Substitutions in an antibody Fv against a four helix bundle protein

The target was a four helix bundle protein from the Bacteroidota/Chlorobiota group.

Target sequence: MHKVENLKIWTKSIALTKAVYLLIASLPKDEKFGLTSQIKRSAVSIPSNIAEGAGRNSNKEFKHFLSIANGSNYELHTQLLLLIELNLIHEEKVQPIIEQCIEIQKMNYVFQQKL

Starting Fv, numbered sequentially along each chain: VH: EVQLVESGGGLVQPGGSLRLSCAASGFTLGDHKMNWVRQAPGKGLEWVGEIKSRLRGGTTHYAESVKGRFTISRDDSKNSLYLQMNSLKTEDTAVYYCARLGAGEIDENGEFYGVSPWGQGTTVTVSS VL: DIVMTQTPLSLSVTPGQPASISCKSSQSLVVPGRYIALNWVLQKPGQSPQRLIYEASKRASGVPDRFSGSGSGTDFTLKISRVEAEDVGVYYCMQNYDLYTFGQGTKLEIK

Structure prediction before any mutation:
């Protein structure tokens, strides 16, 4: 088993989730049940699946949950791009968060290859 | 550390052409939107144009003052950004910077911090 | 292109005194119900530009509360309640509504 606090992909995914919640906090209520709701679920799923995988007893199970986490990361990445394309939030605020998504995607992939 | 280093500036006659280069180190240039910004002698900053990240299609946009004359491109294998300047005018005389505008880091609380990287600039002089 | 016009172009201020910089845009920078695409940026001597204010009135992380922004539509103001020696540099308003345009810059000096 792995201690999640020692995993950079988990620590960075927690920071990513915080950034996403701060980013979308100012969006109007009429976006609350659409894209905003989907973004929140995708963001939370990343660190949640990393932590669940780390709590399992085998590298095969860990790799499976890391794969799920990265799937959620790509989903979040796409949803963040939609914030820009729909002019809901300016790209300068969204782009650094997208960049953190990309960093976690790369780190997760590399980590999986080592398992 | 993150660095941007411009090169290729020089003296050129009106109507001429010049190609500027910007070498990036410490980050993957294609993951970011990149910009050219210029500063004429004794003047303020002027945005010249952008190239979007590879995932956003690498599309380019330009200030009206240079549209149709300047072209931004990127070579991912060399981690380098380029500015091709054609039909140069005396008004194009400036120090040219490559930069990541508005990009920052996200801290442990999800808040932005840090400084957007700029190069040191390369000087273009357009005169007869 | 959206034209950004700053006044004044130069300020000389006694330390501890207030300063105010005005910026006008050639069109509204309001994205209705979303944000205002007006920023204030400081370029200190020998340094990269740094964002002071975004969305017209929101301070960027780490920016002292003596800096404040106000305005909407086409008229915007940056205020420094008490100028300090470290505030020296060139201040730009910058629109990011459609691409980017900087104002001409306002050079702030200590007298």
């Amino acid at each position: 088993m792995h201690k999640v606090e020692n995993l950079k992909i988990w620590t960075k995914s927690i920071a990513l989730t915080k950034a996403v919640y701060l980013l979308i906090a100012s969006l109007p209520k009429d976006e609350k049940f659409g894209l905003t709701s989907q973004i929140k679920r995708s963001a939370v799923s990343i660190p949640s699946n990393i932590a669940e995988g780390a709590g399992r007893n085998s590298n095969k199970e860990f790799k499976h949950f890391l794969s799920i986490a990265n799937g959620s990361n790509y989903e979040l990445h796409t949803q963040l791009l939609l914030l820009i394309e729909l002019n809901l939030i300016h790209e300068e605020k969204v782009q650094p968060i997208i960049e953190q998504c990309i960093e976690i995607q790369k780190m997760n992939y590399v980590f999986q290859q080592k398992l | 550390e993150v660095q941007l280093v411009e090169s290729g500036g020089g003296l050129v006659q009106p109507g001429g052409s010049l190609r500027l280069s910007c070498a990036a180190s410490g980050f993957t240039l294609g993951d970011h939107k990149m910009n050219w910004v210029r500063q004429a002698p004794g003047k303020g900053l002027e945005w010249v144009g952008e190239i979007k990240s590879r995932l956003r299609g690498g599309t380019t946009h330009y200030a009206e003052s240079v549209k149709g004359r300047f072209t931004i491109s990127r070579d991912d294998s060399k981690n380098s950004l380029y500015l091709q300047m054609n039909s140069l005018k005396t008004e194009d005389t400036a120090v040219y910077y490559c930069a990541r505008l508005g990009a920052g880091e996200i801290d442990e609380n999800g808040e932005f911090y840090g400084v957007s990287p700029w190069g040191q600039g390369t000087t273009v002089t357009v005169s007869s | 292109d959206i034209v950004m016009t700053q006044t004044p172009l130069s300020l000389s201020v006694t330390p501890g005194q207030p300063a105010s910089i005005s910026c006008k845009s050639s069109q509204s920078l309001v994205v209705p119900g979303r944000y205002i695409a007006l920023n204030w940026v400081l370029q200190k001597p020998g340094q990269s530009p740094q964002r002071l204010i975004y969305e017209a009135s929101k301070r960027a992380s780490g920016v002292p509360d003596r800096f404040s922004g106000s305005g909407s539509g086409t008229d915007f103001t940056l205020k420094i309640s008490r100028v300090e020696a470290e505030d020296v540099g060139v201040y730009y308003c910058m629109q990011n509504y459609d691409l980017y345009t900087f104002g001409q810059g306002t050079k702030l000096e200590i007298k």

All structures and changes in binding described here were predicted by computation, and none was measured.

The first design carried heavy L55I in CDR-H2, and predicted binding was about the same as for the start. Heavy Leu55 had only grazed target His77 and Ile102. Isoleucine, which branches closer to the backbone, settled against His77, while heavy Lys33 lost its packing against target Glu91. Rearranging an aliphatic side chain of the same size apparently offered little, and the start remained the current lead.

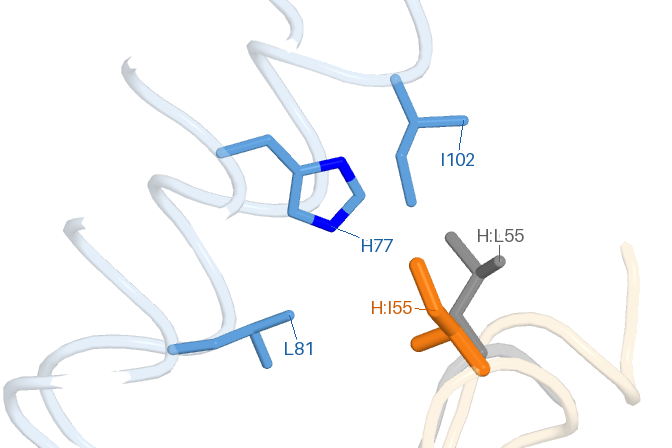
Heavy L55I is shown with the old side chain in gray, the new one in orange, and target His77, Leu81 and Ile102 in blue. Here and below, any dashes link polar atoms that lie close in one sampled model; only those that persist from model to model count as bonds in the text.

Light Y100T, in CDR-L3, scored level with the current lead. The tyrosine had lain against target Glu92 and hydrogen bonded to it, whereas the much shorter threonine made no lasting contact. Elsewhere, heavy Lys33 gained a salt bridge to Glu92, and packing shifted around CDR-L1 and the heavy chain. The new salt bridge may have offset the loss, but the substitution was not kept.

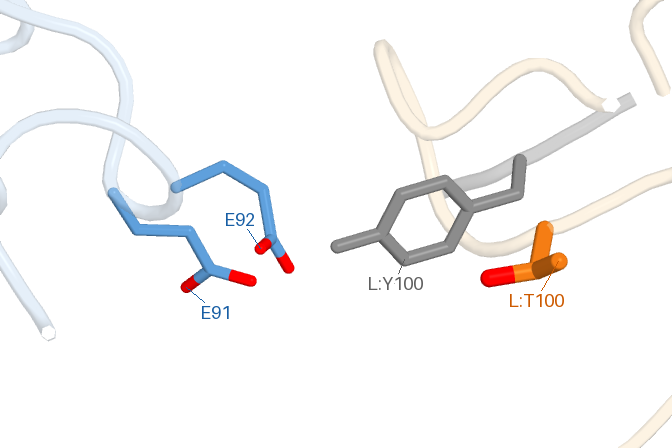
Light Y100T is shown beside target Glu91 and Glu92.

Heavy G110F, in CDR-H3, left predicted binding essentially unchanged. Glycine had been in marginal contact with target Ala19 and Leu22, and the phenylalanine ring lay along that helix against Ala15, Lys18 and Leu22. Heavy Asp31 and Leu55 also gained contacts, but heavy Ile106 lost its packing on target Ile97. There seemed to be room for a ring here without any net reward for it, so glycine stayed.

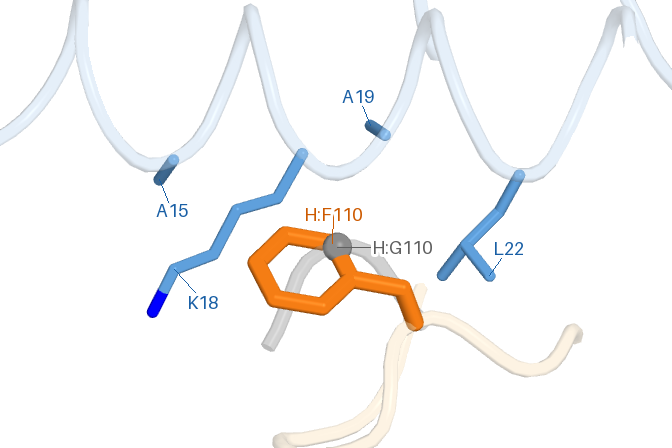
Heavy G110F is shown with target Ala15, Lys18, Ala19 and Leu22.

With heavy K52R in CDR-H2, the design again scored about the same as the current lead. Lysine had formed a salt bridge with target Glu91, while arginine, despite having the same charge, only brushed that residue. Heavy Lys33 and Arg56 also paired with Glu91, which may explain why the loss was tolerated. Lysine was retained.

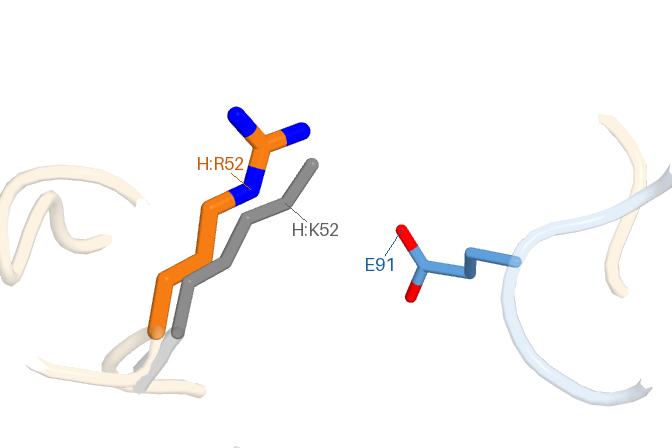
Heavy K52R is shown next to target Glu91.

Heavy R56K, in the same loop, was predicted to diminish binding. Arginine had rested on target Leu81 and formed salt bridges with target Glu85 and Glu91. The lysine variant could not be placed reliably on the target, so its contacts were unknown. A reasonable inference is that the long reach and broad guanidinium group of arginine spanned the glutamates in a way that the compact amine of lysine could not. Heavy Arg56 stayed.

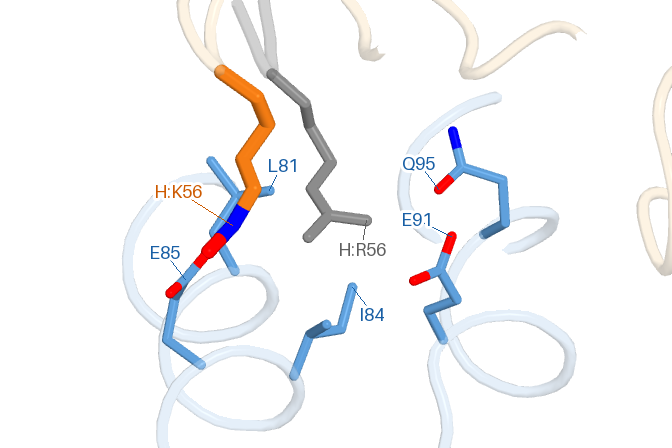
Heavy R56K is shown among target Leu81, Ile84, Glu85, Glu91 and Gln95.

Light R34N, in CDR-L1, made predicted binding stronger. Arginine had leaned on target Pro28 and Leu88, whereas asparagine merely skimmed target Lys93, so the new side chain's own contacts did not explain the gain. The surrounding interface shifted, however. Heavy Lys33 gained a salt bridge to target Glu92, light Val31 met target His90, and heavy Glu50 no longer sat close to the similarly charged target Glu91. Heavy Ile106 also traded target Pro96 for Ala15. Removing a long, positive side chain may have let the Fv settle with its charges better matched. This design became the current lead.

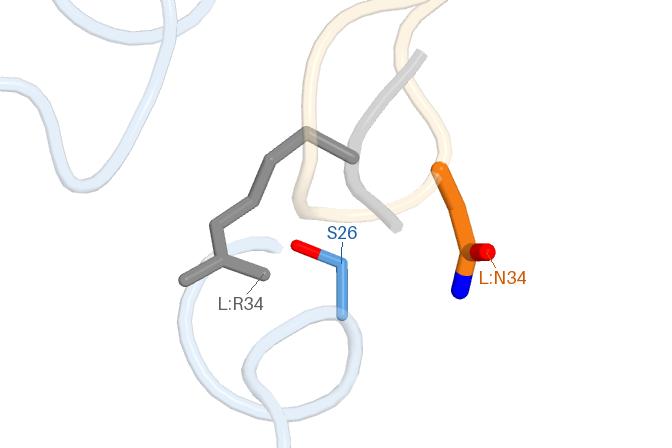
Light R34N is shown near target Ser26, with the old binder laid onto the new pose.

Heavy G110R scored below the new lead. Glycine had sat just within reach of target Ala15, Lys18, Ala19 and Leu22, and the arginine variant gave no trustworthy model of the complex. Since phenylalanine had been tolerated here in the starting design, bulk alone was an unlikely cause. More plausibly, a positive charge was a poor match for a largely hydrophobic patch bordered by target Lys18. The substitution was dropped.

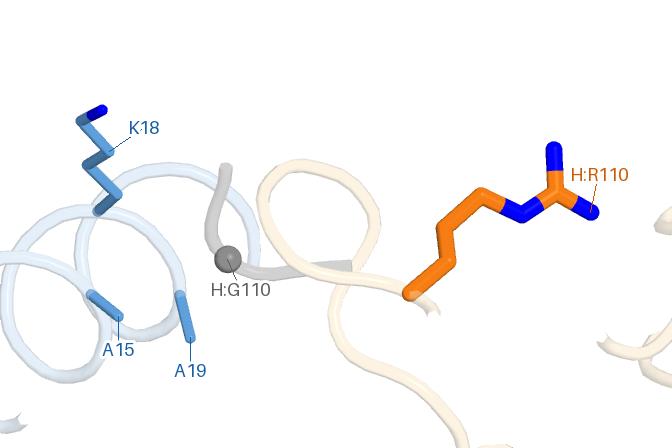
Heavy G110R is shown with target Ala15, Lys18 and Ala19, with the variant laid onto the earlier design's pose.

Light Y100F made no appreciable difference to predicted binding. Removing the hydroxyl removed the hydrogen bond to target Glu92, and the remaining ring found no stable partner. Heavy Ile106 also slipped away from target Ala15 and Gln100. Together with the threonine result, this suggested that the hydrogen bond contributed little, as often happens when water can satisfy the same groups. The current lead kept its tyrosine.

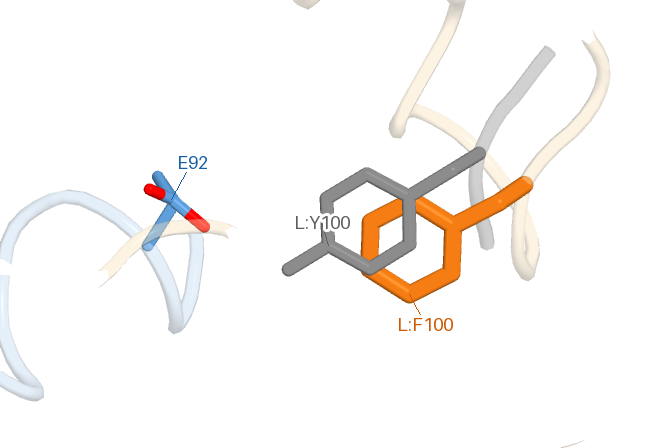
Light Y100F is shown beside target Glu92.

The design with heavy T28Q, in CDR-H1, scored on a par with the current lead. Threonine had hydrogen bonded to target Lys106, and the longer, more flexible glutamine made only glancing contact with it. Small packing changes followed at heavy Ile106 and light Asn96. This hydrogen bond also appeared dispensable, and the substitution was not carried forward.

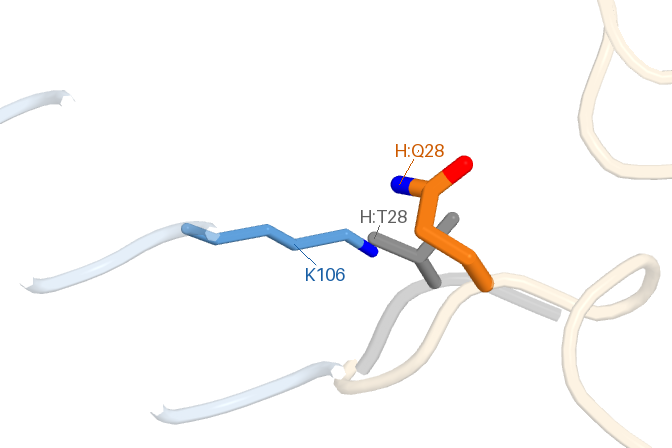
Heavy T28Q is shown next to target Lys106.

Heavy L55I was then tried with light Asn34 in place, and predicted binding held steady. Leucine already rested on target His77 in this background, and isoleucine kept that contact while adding target Leu81. Touching another residue perhaps meant little when the side chain had no more hydrophobic surface to bury. Leucine remained in the current lead.

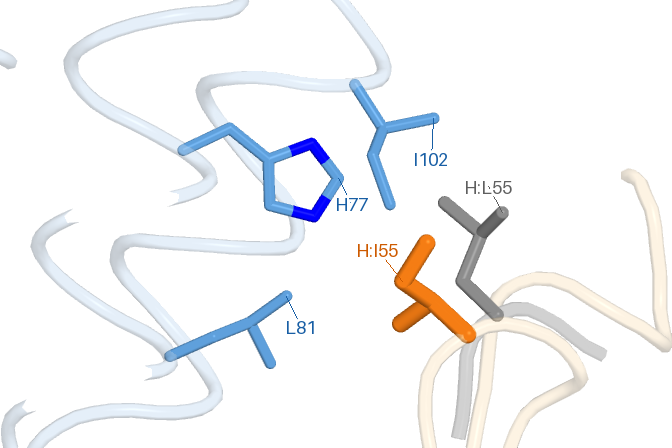
Heavy L55I is shown with target His77, Leu81 and Ile102.

Heavy G104L, in CDR-H3, was predicted to boost binding. Glycine had scarcely reached target Pro96, whereas leucine packed against both Pro96 and target Lys93. A proline ring and the methylene groups of a lysine offer nonpolar surface that suits an aliphatic side chain. Along the same loop, heavy Arg100 gained a salt bridge to target Glu99, heavy Asn109 gained a backbone hydrogen bond to target Lys18, and heavy Ile106 returned from target Ala15 to Pro96. Leucine probably filled a gap and helped seat the loop. It joined light R34N in the current lead.

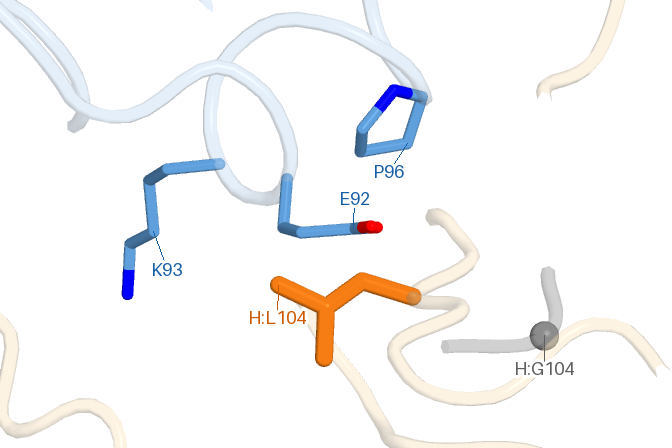
Heavy G104L is shown with target Glu92, Lys93 and Pro96, with the old binder laid onto the new pose.

Heavy L55F scored above that lead. Leucine had by now been in contact with target His77 and Ile102, and phenylalanine held both while extending to target Leu81, with no changes elsewhere. Isoleucine had also reached Leu81 without benefit, so the likely advantage was a larger, flat side chain that covered the whole patch at once. The substitution was carried forward.

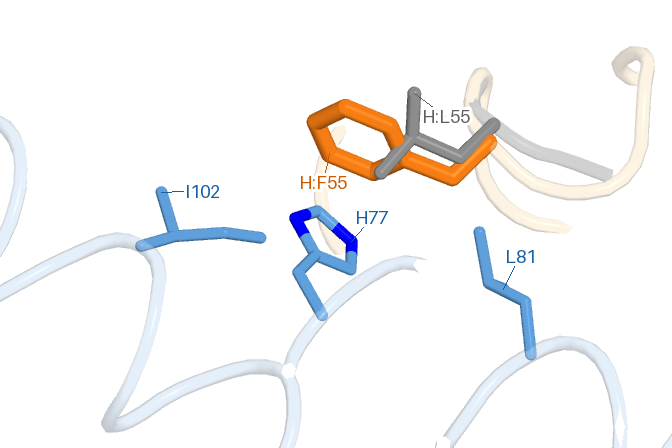
Heavy L55F is shown among target His77, Leu81 and Ile102.

After light N34D, predicted binding stayed about where it was. Asparagine had no persistent target contact in the current lead, and aspartate came only to the edge of target Ser26. Heavy Phe112 exchanged target Ala19 for Leu23, and heavy Ile106 lost target Gln100. The similar showing of a neutral and an acidic residue fitted the idea that the earlier gain here came from removing arginine. Asparagine was kept.

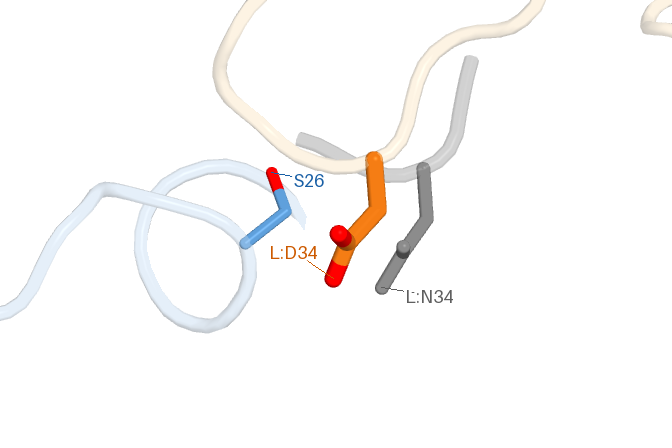
Light N34D is shown near target Ser26.

Heavy I106Y, in CDR-H3, gave weaker predicted binding. Isoleucine had nestled between helices, against target Ala19, Pro96, Ile97 and Gln100. Tyrosine kept the other contacts but lost Ile97, and heavy Phe112 lost its packing on Ala19. The long, rigid ring with its polar tip probably fitted this groove less well than a compact branched side chain, and may have disturbed its neighbor. Isoleucine stayed.

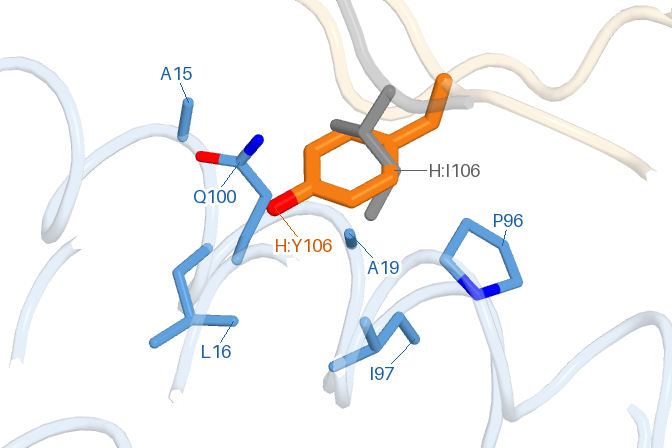
Heavy I106Y is shown with target Ala15, Leu16, Ala19, Pro96, Ile97 and Gln100.

Light V31A, in CDR-L1, scored above the current lead. Valine and alanine both packed against target His90, so the main difference lay next door, where light Pro32 now lay against target Asn87, Leu88 and Ile89. Heavy Phe112 lost its contact with target Ala19. Trimming the valine likely allowed CDR-L1 to draw closer to this target loop, and the substitution was kept.

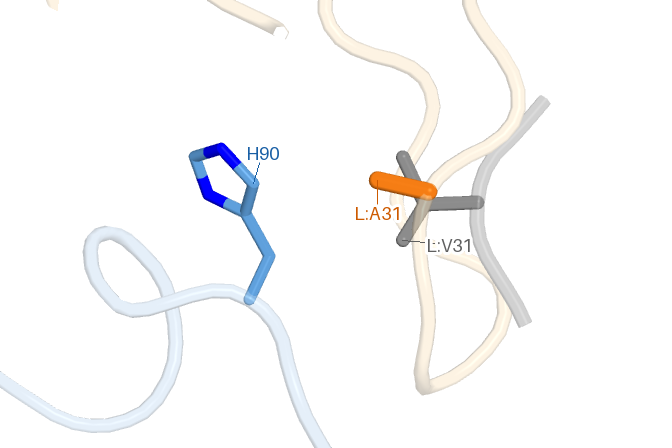
Light V31A is shown beside target His90.

The best design overall combined heavy L55F and G104L with light V31A and R34N. Its predicted binding was far stronger than that of the start, and its interface was modelled with confidence.

Final sequence: VH: EVQLVESGGGLVQPGGSLRLSCAASGFTLGDHKMNWVRQAPGKGLEWVGEIKSRFRGGTTHYAESVKGRFTISRDDSKNSLYLQMNSLKTEDTAVYYCARLGALEIDENGEFYGVSPWGQGTTVTVSS VL: DIVMTQTPLSLSVTPGQPASISCKSSQSLVAPGNYIALNWVLQKPGQSPQRLIYEASKRASGVPDRFSGSGSGTDFTLKISRVEAEDVGVYYCMQNYDLYTFGQGTKLEIK

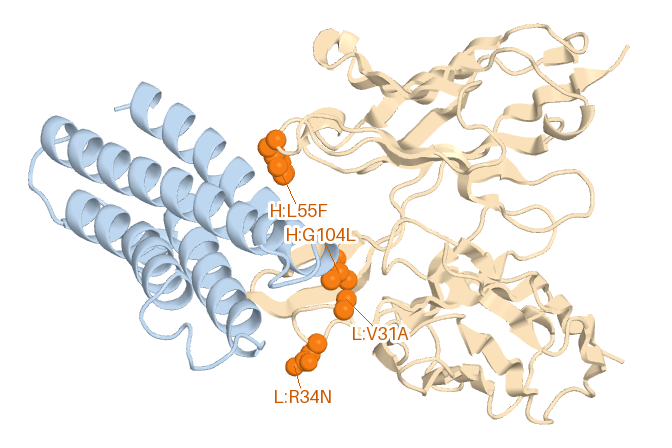
The whole final complex is shown with the target in pale blue, the binder in pale orange, and the side chains that differ from the start as orange spheres.

Taken together, the predictions favored hydrophobic side chains shaped to each patch on the target's helices. That meant an aromatic ring at heavy position 55 over target His77 and Ile102, leucine at heavy 104 against target Lys93 and Pro96, and a compact branched residue at heavy 106 between target Ala19 and Ile97, with heavy Phe112 alongside. They also favored a small residue at light 31 and a short polar one at light 34, with light Pro32 lying along the target loop from Asn87 to His90.

The target's acidic residues Glu85, Glu91, Glu92 and Glu99 were met by heavy Lys33, Lys52, Arg56 and Arg100, with arginine specifically preferred at heavy 56. Heavy Asp31 and light Glu55 paired with target Lys106 and Lys93, respectively, though neither was varied. The hydrogen bonds from heavy Thr28 and light Tyr100 appeared to matter little. The choices to avoid, according to the predictions, were lysine at heavy 56, tyrosine at heavy 106, and arginine at either heavy 110 or light 34.